Interviewer: The target is a cyclophilin-like domain-containing protein from Bacillaceae: MRSFSGKIMVQEEKGSEVLMLRTIPVAKLFALYNEEEIELSIYQLNPLAGKNLVKSYQGIAEVFFFEGNQMFYTGTKYVNDFWVNDEDIIQELETLVGKDVIILVNNRKIK

The starting design is a 67-residue minibinder: GESSTEVRLPDGSRVRLSATLLDNLGPPRLRQLERVARTSGTREEFEAYVAFLEKRVARREAARAAQ

Modelled complex:
């Protein structure tokens, strides 16, 4: 099991927006899970109540991350997608921009 | 037919994208795909992202067929 924490941020790069956890593109953090069965849980930190579960996902992770100064130099520094069980994780995290989160991931097969 | 769309890349090459692929992308991903197409330096770079998206769509279609 791995845990990632920090503030969800948006970095604007030459006409595109890239979702970041602190200073690292989200898809980069999860790229190793591409095509693996995982359990992913997103918590939002609450100063008064600790942490609250936003949502859990179980299923196949589909992750694409490319960072290329050459391929996307003119328009995009990063290309990234992240899905779990056919649900868009980038879209979910976009609702949490500016918030502190904890993301837990388990690489487990579901029987 | 309208089963595909052809995209011209900066290097002059052309890539066909299926209507099935395009119909299964939401607006944010369509915008990203269009941006990648405009800025890709080579066909291979563009096709890597297309292949990822196609694999996603195929997985979704297989799931729908199984109901």
């Amino acid at each position: 099991m791995r845990s990632f924490s920090g503030k969800i941020m948006v970095q604007e790069e030459k006409g595109s927006e890239v979702l970041m956890l602190r200073t690292i593109p989200v898809a980069k953090l999860f790229a190793l899970y591409n095509e693996e069965e995982i359990e992913l849980s997103i918590y939002q930190l609450n100063p008064l109540a600790g942490k609250n579960l936003v949502k859990s996902y179980q299923g196949i992770a589909e992750v694409f991350f490319f960072e290329g100064n050459q391929m996307f130099y003119t328009g995009t520094k990063y290309v990234n997608d992240f899905w779990v069980n056919d649900e868009d994780i980038i879209q979910e995290l976009e609702t949490l921009v500016g918030k502190d989160v904890i993301i837990l991931v388990n690489n487990r097969k579901i029987k | 037919g309208e089963s595909s769309t052809e995209v011209r890349l900066p290097d002059g090459s052309r890539v066909r994208l299926s209507a099935t692929l395009l119909d299964n992308l939401g607006p944010p991903r369509l915008r990203q795909l269009e941006r990648v197409a405009r800025t890709s330096g080579t066909r291979e770079e563009f096709e890597a992202y297309v292949a990822f998206l196609e694999k996603r769509v195929a997985r979704r279609e297989a799931a729908r067929a199984a109901q």

Where do they meet?

Designer: The binder's second and third helices lie against target strands carrying hydrophobic F64, V79 and W83, with acidic E35, E62, D81 and D86 nearby. All structures and outcomes here are computed, and none has experimental support.

Interviewer: The first candidate is K55→R + R56→S, in helix 3. Binder K55 forms a salt bridge with target E35, while R56 bridges to E62 and D86 and rests on W83. What happens to binding?

Designer: It is predicted to strengthen, making this the current lead. R55 keeps the E35 bridge, S56 hydrogen-bonds to E62, and the binder shifts, bringing its R29 to target E62. That rearrangement may offset the lost bridges, but neither swap can take sole credit.

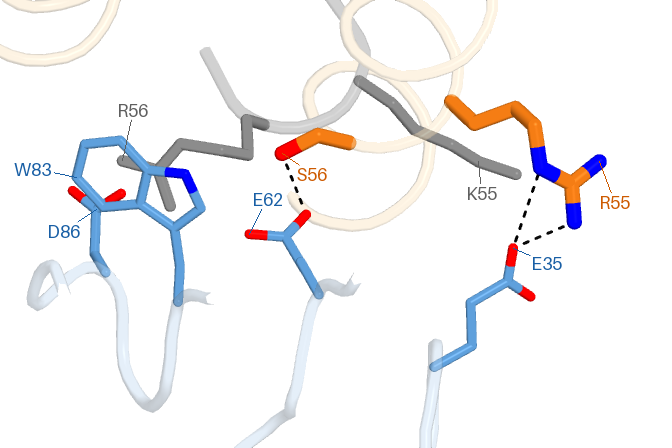
K55→R + R56→S near target E35, E62, W83 and D86, with old side chains gray, new ones orange and target residues blue. Dashes in these pictures mark polar contacts in a single prediction; a bond that most other predictions lack is treated as absent in the text.

Interviewer: Next is R35→M + S56→R + V57→A. Binder R35, in helix 2, only grazes target E94, S56 has that hydrogen bond, and V57 makes no lasting contact. Does this outperform the current lead?

Designer: In the prediction it does, and all three swaps carry forward. The pose shifts again, with M35 nestling against target F66, Y73, K77 and Y78. R56 regains its original partners, and binder R29 returns to D81. Flexible, nonpolar methionine plausibly suits that aromatic patch, though its contribution isn't isolated.

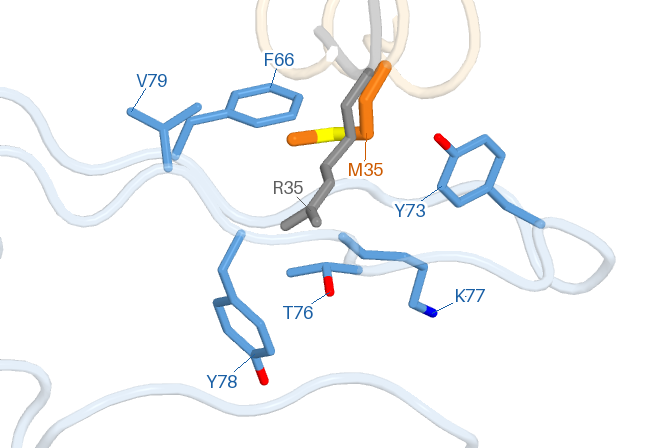
R35→M beside target F66, Y73, K77 and Y78, with the old binder overlaid on the new pose.

Interviewer: Take F52→Q + R59→F, in helix 3. Binder F52 sits among target N34, E62, V63, F64, D81 and W83, and R59 bridges to E35 and E62. A stronger binder or a weaker one?

Designer: Far weaker, as modelled, with no reliable placement on the target. Losing both a central aromatic ring and a well-matched charge probably explains it.

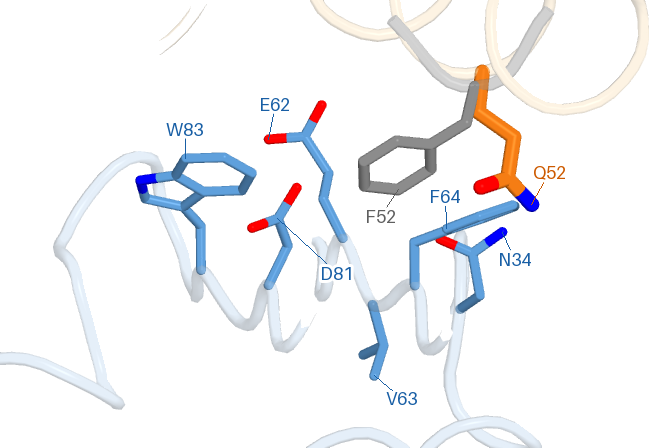
F52→Q overlaid on the earlier pose, near target E62, F64 and W83.

Interviewer: With E45→K + F52→Y + R56→E, is the complex more or less stable? Binder E45 brushes target F66, F52 lies on F64 and W83, and R56 pairs with E62 and D86.

Designer: Much less stable, by prediction. Y52 hydrogen-bonds to target D81 and W83, but K45 finds no regular partner and E56 ends up near D81. Repulsion between those acids is a likely cost, on top of the lost bridges.

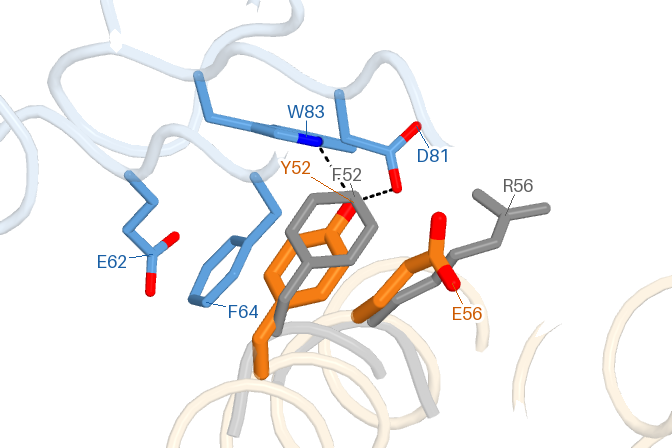
F52→Y + R56→E near target E62, F64, D81 and W83, with the old binder overlaid on the new pose.

Interviewer: Binder Y49, in helix 3, covers target F64 and V79 and hydrogen-bonds to D81, while R59 pairs with E35 and E62. What does Y49→M + R59→V do to binding?

Designer: Predicted binding drops sharply, and no dependable pose emerges. Methionine lacks the ring and hydroxyl, and valine cannot form salt bridges, so either could be responsible.

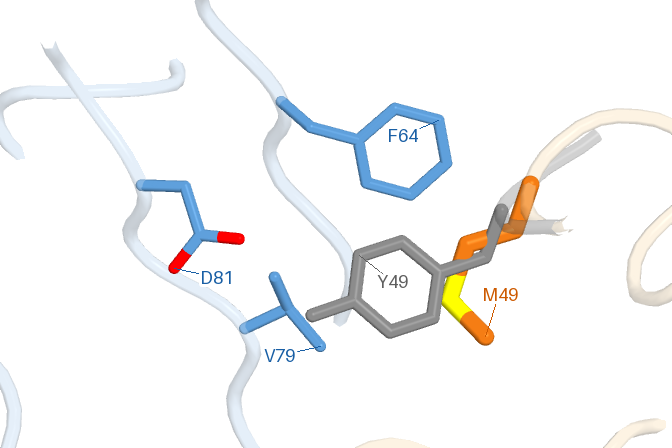
Y49→M overlaid on the earlier pose, beside target F64, V79 and D81.

Interviewer: S40→P + G41→A alters the loop after helix 2. Binder S40 touches target F66, and G41 has no consistent partner. Does it beat the current lead?

Designer: No, it is predicted to underperform. P40 meets target Q70 and Y73 and A41 skims F66, while binder M35 loses K77. A stiffer loop may seat the neighbouring helices less well.

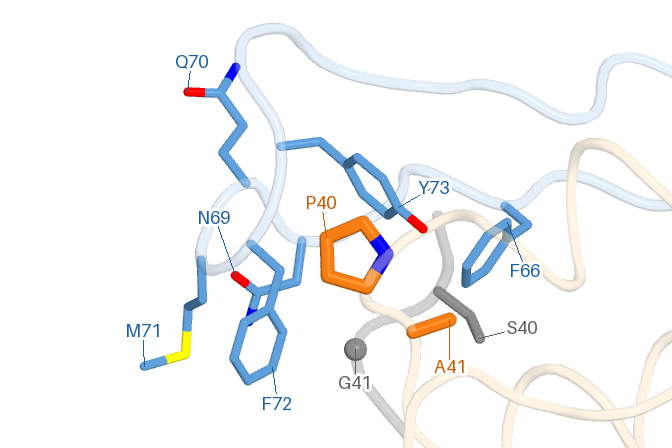
S40→P + G41→A near target F66, Q70 and Y73, with the old binder overlaid on the new pose.

Interviewer: Consider R29→K + E47→D + R64→L. Binder R29, in helix 2, bridges to target D81 and leans on W83; the other two have no steady target contact. Stronger or weaker?

Designer: Weaker, the prediction says. K29 keeps both partners, although binder V36 loses target F66 and F52 loses N34. Contacts at the swapped positions don't explain the decline.

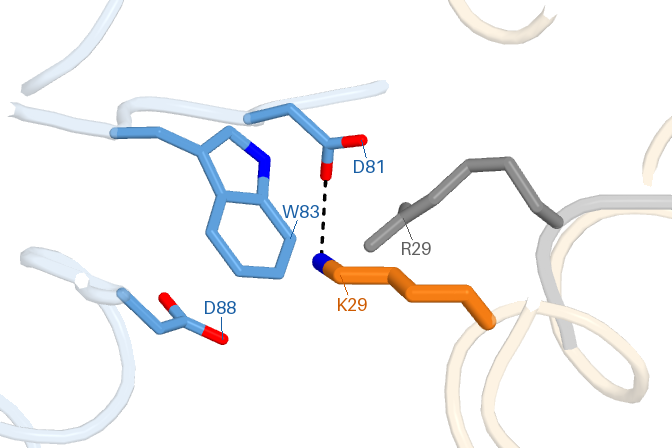
R29→K beside target D81, W83 and D88.

Interviewer: Would Y49→N + F52→W make the complex more or less stable? These binder rings share target F64, with Y49 also on V79 and F52 on W83.

Designer: Far less stable in the modelling, which cannot place the binder with confidence. Asparagine probably leaves hydrophobic surface uncovered, and tryptophan may be too bulky.

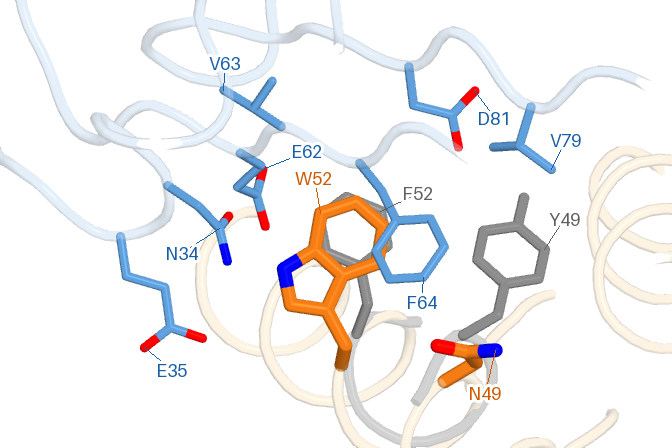
Y49→N + F52→W overlaid on the earlier pose, near target E62, F64, V79 and D81.

Interviewer: In R29→F + R55→E + R60→F, the outgoing arginines pair with target D81, E35 and D86, respectively. How does binding respond?

Designer: It is expected to weaken greatly, and the pose becomes uncertain. Phenylalanine cannot replace those bridges, and glutamate at binder position 55 would presumably repel target E35.

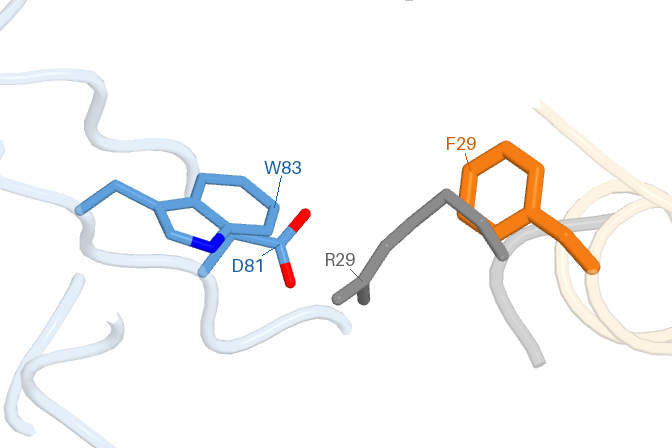
R29→F overlaid on the earlier pose, beside target D81 and W83.

Interviewer: R56→Q + R59→N + R60→F changes neighbouring helix 3 arginines that together engage target E35, E62 and D86. Does it do better than the current lead?

Designer: No, it is predicted to do far worse, without a credible pose. Amides can hydrogen-bond, but this acidic stretch probably needs some positive charge opposite it.

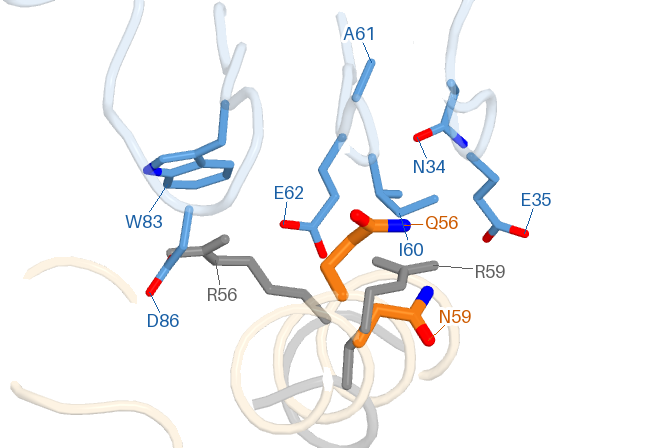
R56→Q + R59→N overlaid on the earlier pose, near target E35, E62, W83 and D86.

Interviewer: Now T39→A + R56→M. Binder T39, in helix 2, fits against target G68, Q70 and Y73, with a backbone hydrogen bond to N69. R56 holds E62 and D86. Is the variant stronger or weaker?

Designer: Much weaker by prediction, with no settled pose. Alanine could keep the backbone bond but offers less packing, and methionine is uncharged. Serine at 56 appears in an earlier lead, so losing arginine may not be the whole explanation.

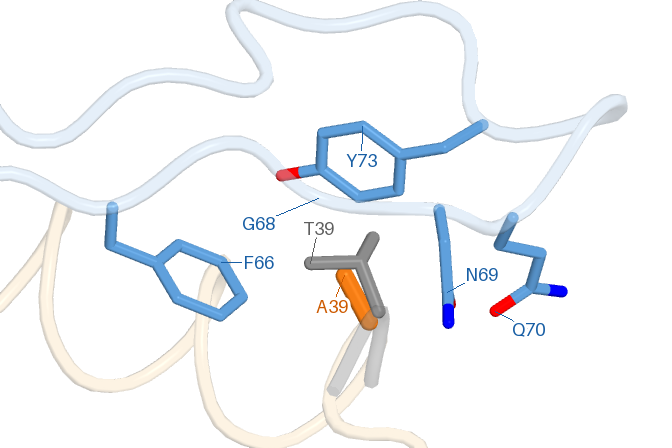
T39→A overlaid on the earlier pose, beside target G68, N69, Q70 and Y73.

Interviewer: How does R29→K + M35→V + A48→I affect stability? Binder R29 pairs with target D81, M35 occupies the aromatic patch, and A48, in helix 3, sits against F64.

Designer: The complex is modelled as far less stable, and its arrangement is unclear. Lysine at 29 does less harm in the earlier candidate, which suggests that valine falls short of the patch, isoleucine crowds F64, or both.

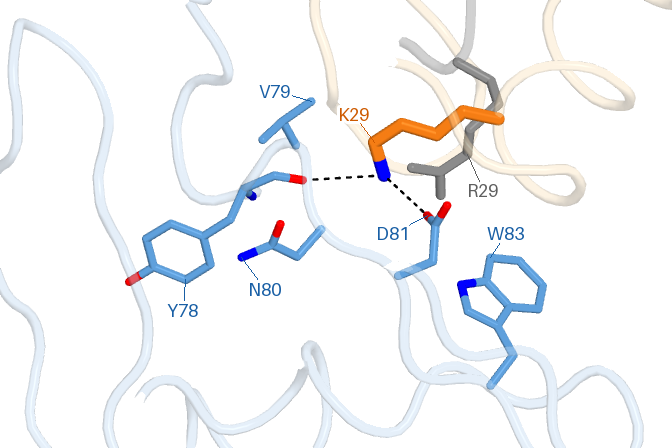
R29→K near target V79, D81 and W83.

Interviewer: F52→Y + R55→L changes the binder ring on target F64 and W83 and an arginine paired with E35. What is the consequence for binding?

Designer: A large predicted loss, with no trustworthy pose. Leucine gives up the bridge, and tyrosine's hydroxyl may fit poorly here. Both tyrosine candidates fare badly, but each also removes an arginine.

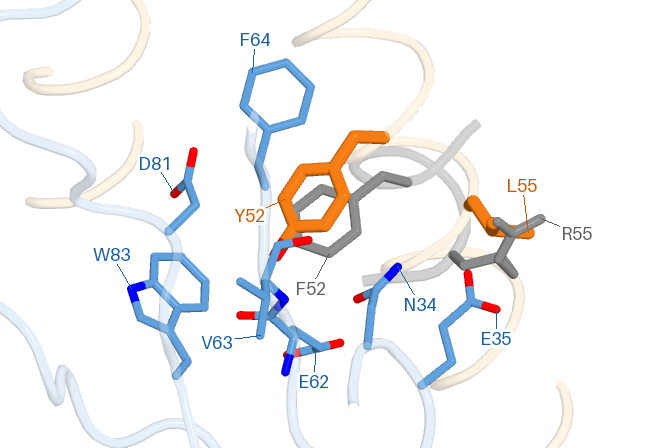
F52→Y + R55→L near target E35, E62, F64 and W83.

Interviewer: Does R29→P + R38→T + S40→R outperform the current lead? Binder R29 contacts target D81 and W83, R38 lightly touches Q70 and Y73, and S40 meets F66.

Designer: No, it is computed to bind less well. T38 hydrogen-bonds to target Q70 and R40 reaches M71, but P29 holds on to nothing. The new contacts apparently don't repay the lost bridge, and proline may also disturb helix 2.

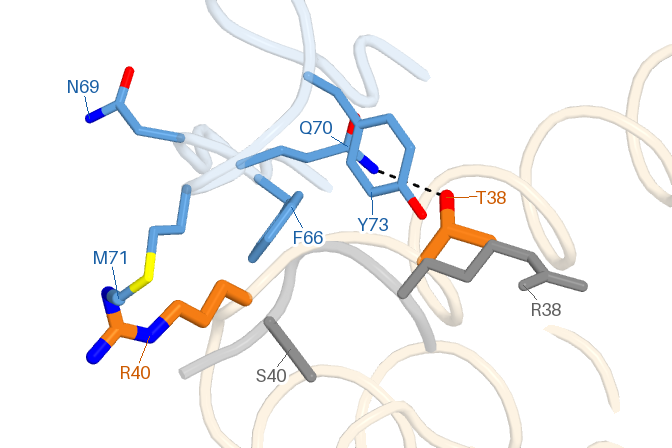
R38→T + S40→R near target F66, Q70, M71 and Y73.

Interviewer: Then R29→L + M35→W + R59→Q. Binder R29 pairs with target D81, M35 lies against F66, Y73 and Y78, and R59 pairs with E35 and E62. Stronger or weaker?

Designer: Far weaker in the prediction, which finds no convincing pose. Both arginines' bridges are forfeited, and tryptophan may overfill the space methionine occupies.

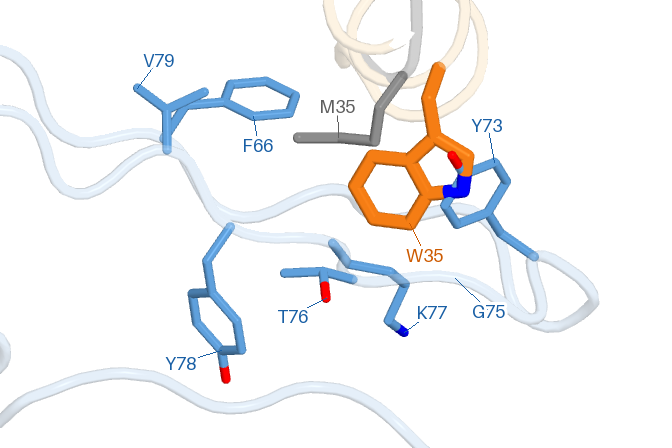
M35→W overlaid on the earlier pose, among target F66, Y73, K77 and Y78.

Interviewer: Is the complex more or less stable with V36→A + R59→V + R60→M? Binder V36, in helix 2, touches target F66, and the arginines bridge to E35, E62 and D86.

Designer: Much less stable, as computed, with the binder's position left in doubt. Nonpolar side chains opposite those acids are a likely cause, and alanine may cover F66 less well.

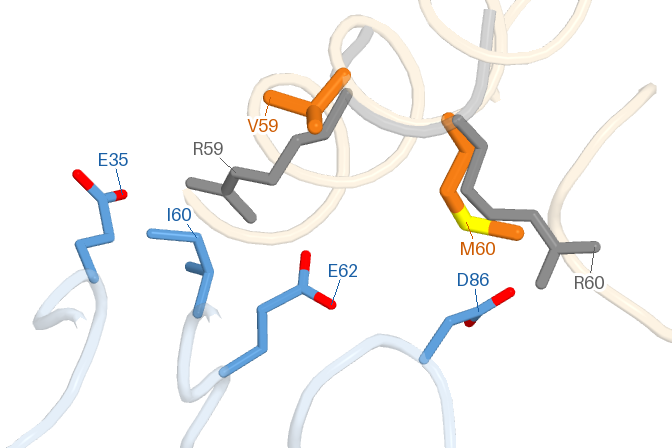
R59→V + R60→M overlaid on the earlier pose, near target E35, I60, E62 and D86.

Interviewer: S3→R + N24→K + T42→D changes binder loop positions 3 and 42, and position 24 in helix 1. None has a persistent target contact. What happens to binding?

Designer: It is predicted to become stronger, so this is now the current lead. The new residues make no steady contact either, while binder Y49 loses its hydrogen bond to D81 and R59 slips off target I60. The contacts don't account for the gain; extra positive charge or a steadier fold might.

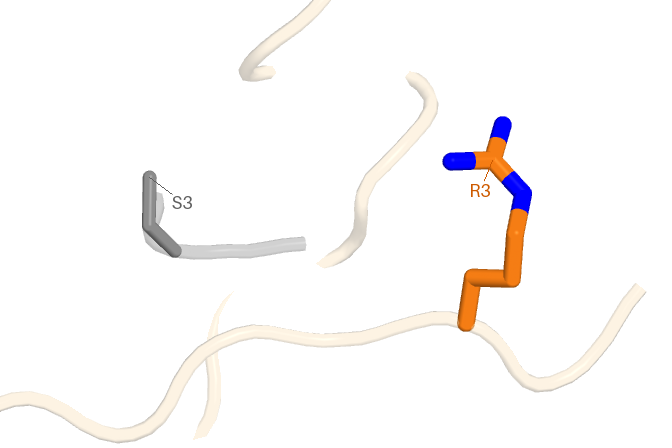
S3→R, with the old binder overlaid on the new pose and no target residue near enough to draw.

Interviewer: Does P27→R + G41→A + E45→G improve on that lead? Binder P27, in helix 2, has no regular partner, G41 grazes target N69, and E45 now rests on F66.

Designer: No, predicted binding is far poorer. R27 and A41 make no lasting contact, and G45 only skims target F64 and F66. The pose shifts, pulling binder M35 off F66, Y73 and Y78. Glycine may loosen helix 3, though G41→A also appears in an earlier weaker candidate.

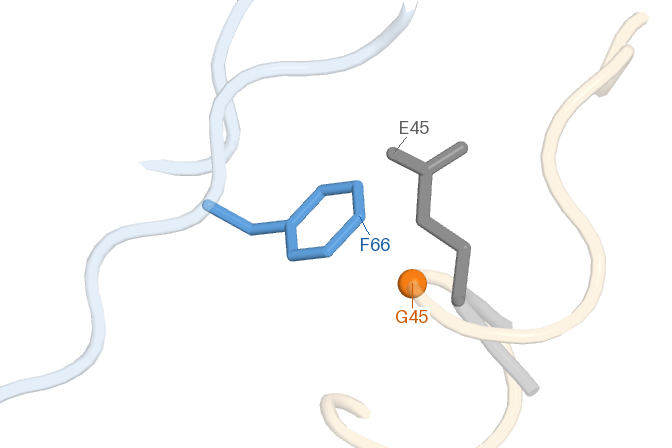
E45→G beside target F66, with the old binder overlaid on the new pose.

Interviewer: Which design comes out best overall?

Designer: The one carrying S3→R + N24→K + R35→M + T42→D + K55→R + V57→A. It is predicted to bind far better than the start, with a confidently modelled interface: GERSTEVRLPDGSRVRLSATLLDKLGPPRLRQLEMVARTSGDREEFEAYVAFLERRAARREAARAAQ

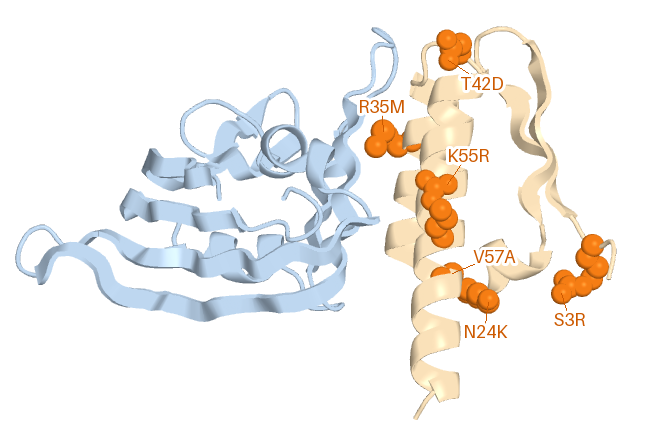
The whole final complex, target pale blue and binder pale orange, with side chains that differ from the start as orange spheres.

Interviewer: So what does this target want from a binder?

Designer: The predictions favor a hydrophobic centre flanked by positive charge. On the binder, that means phenylalanine at 52 against target F64 and W83, tyrosine at 49 over F64 and V79, and small alanine at 48. Methionine at 35 suits the target's F66, Y73 and Y78 patch, with binder V36 and E45 on F66 and T39 against the G68–Q70 loop. Arginines at binder positions 29, 55, 56, 59 and 60 meet target D81, E35, E62 and D86, although serine at 56 is tolerated in one pose.

They disfavor acids facing those target acids, stripping away several arginines, resizing the central hydrophobic residues, and stiffening the binder loop at 40 and 41. Since the swaps always come in groups, these preferences are inferences, better supported for the overall pattern than for any single position.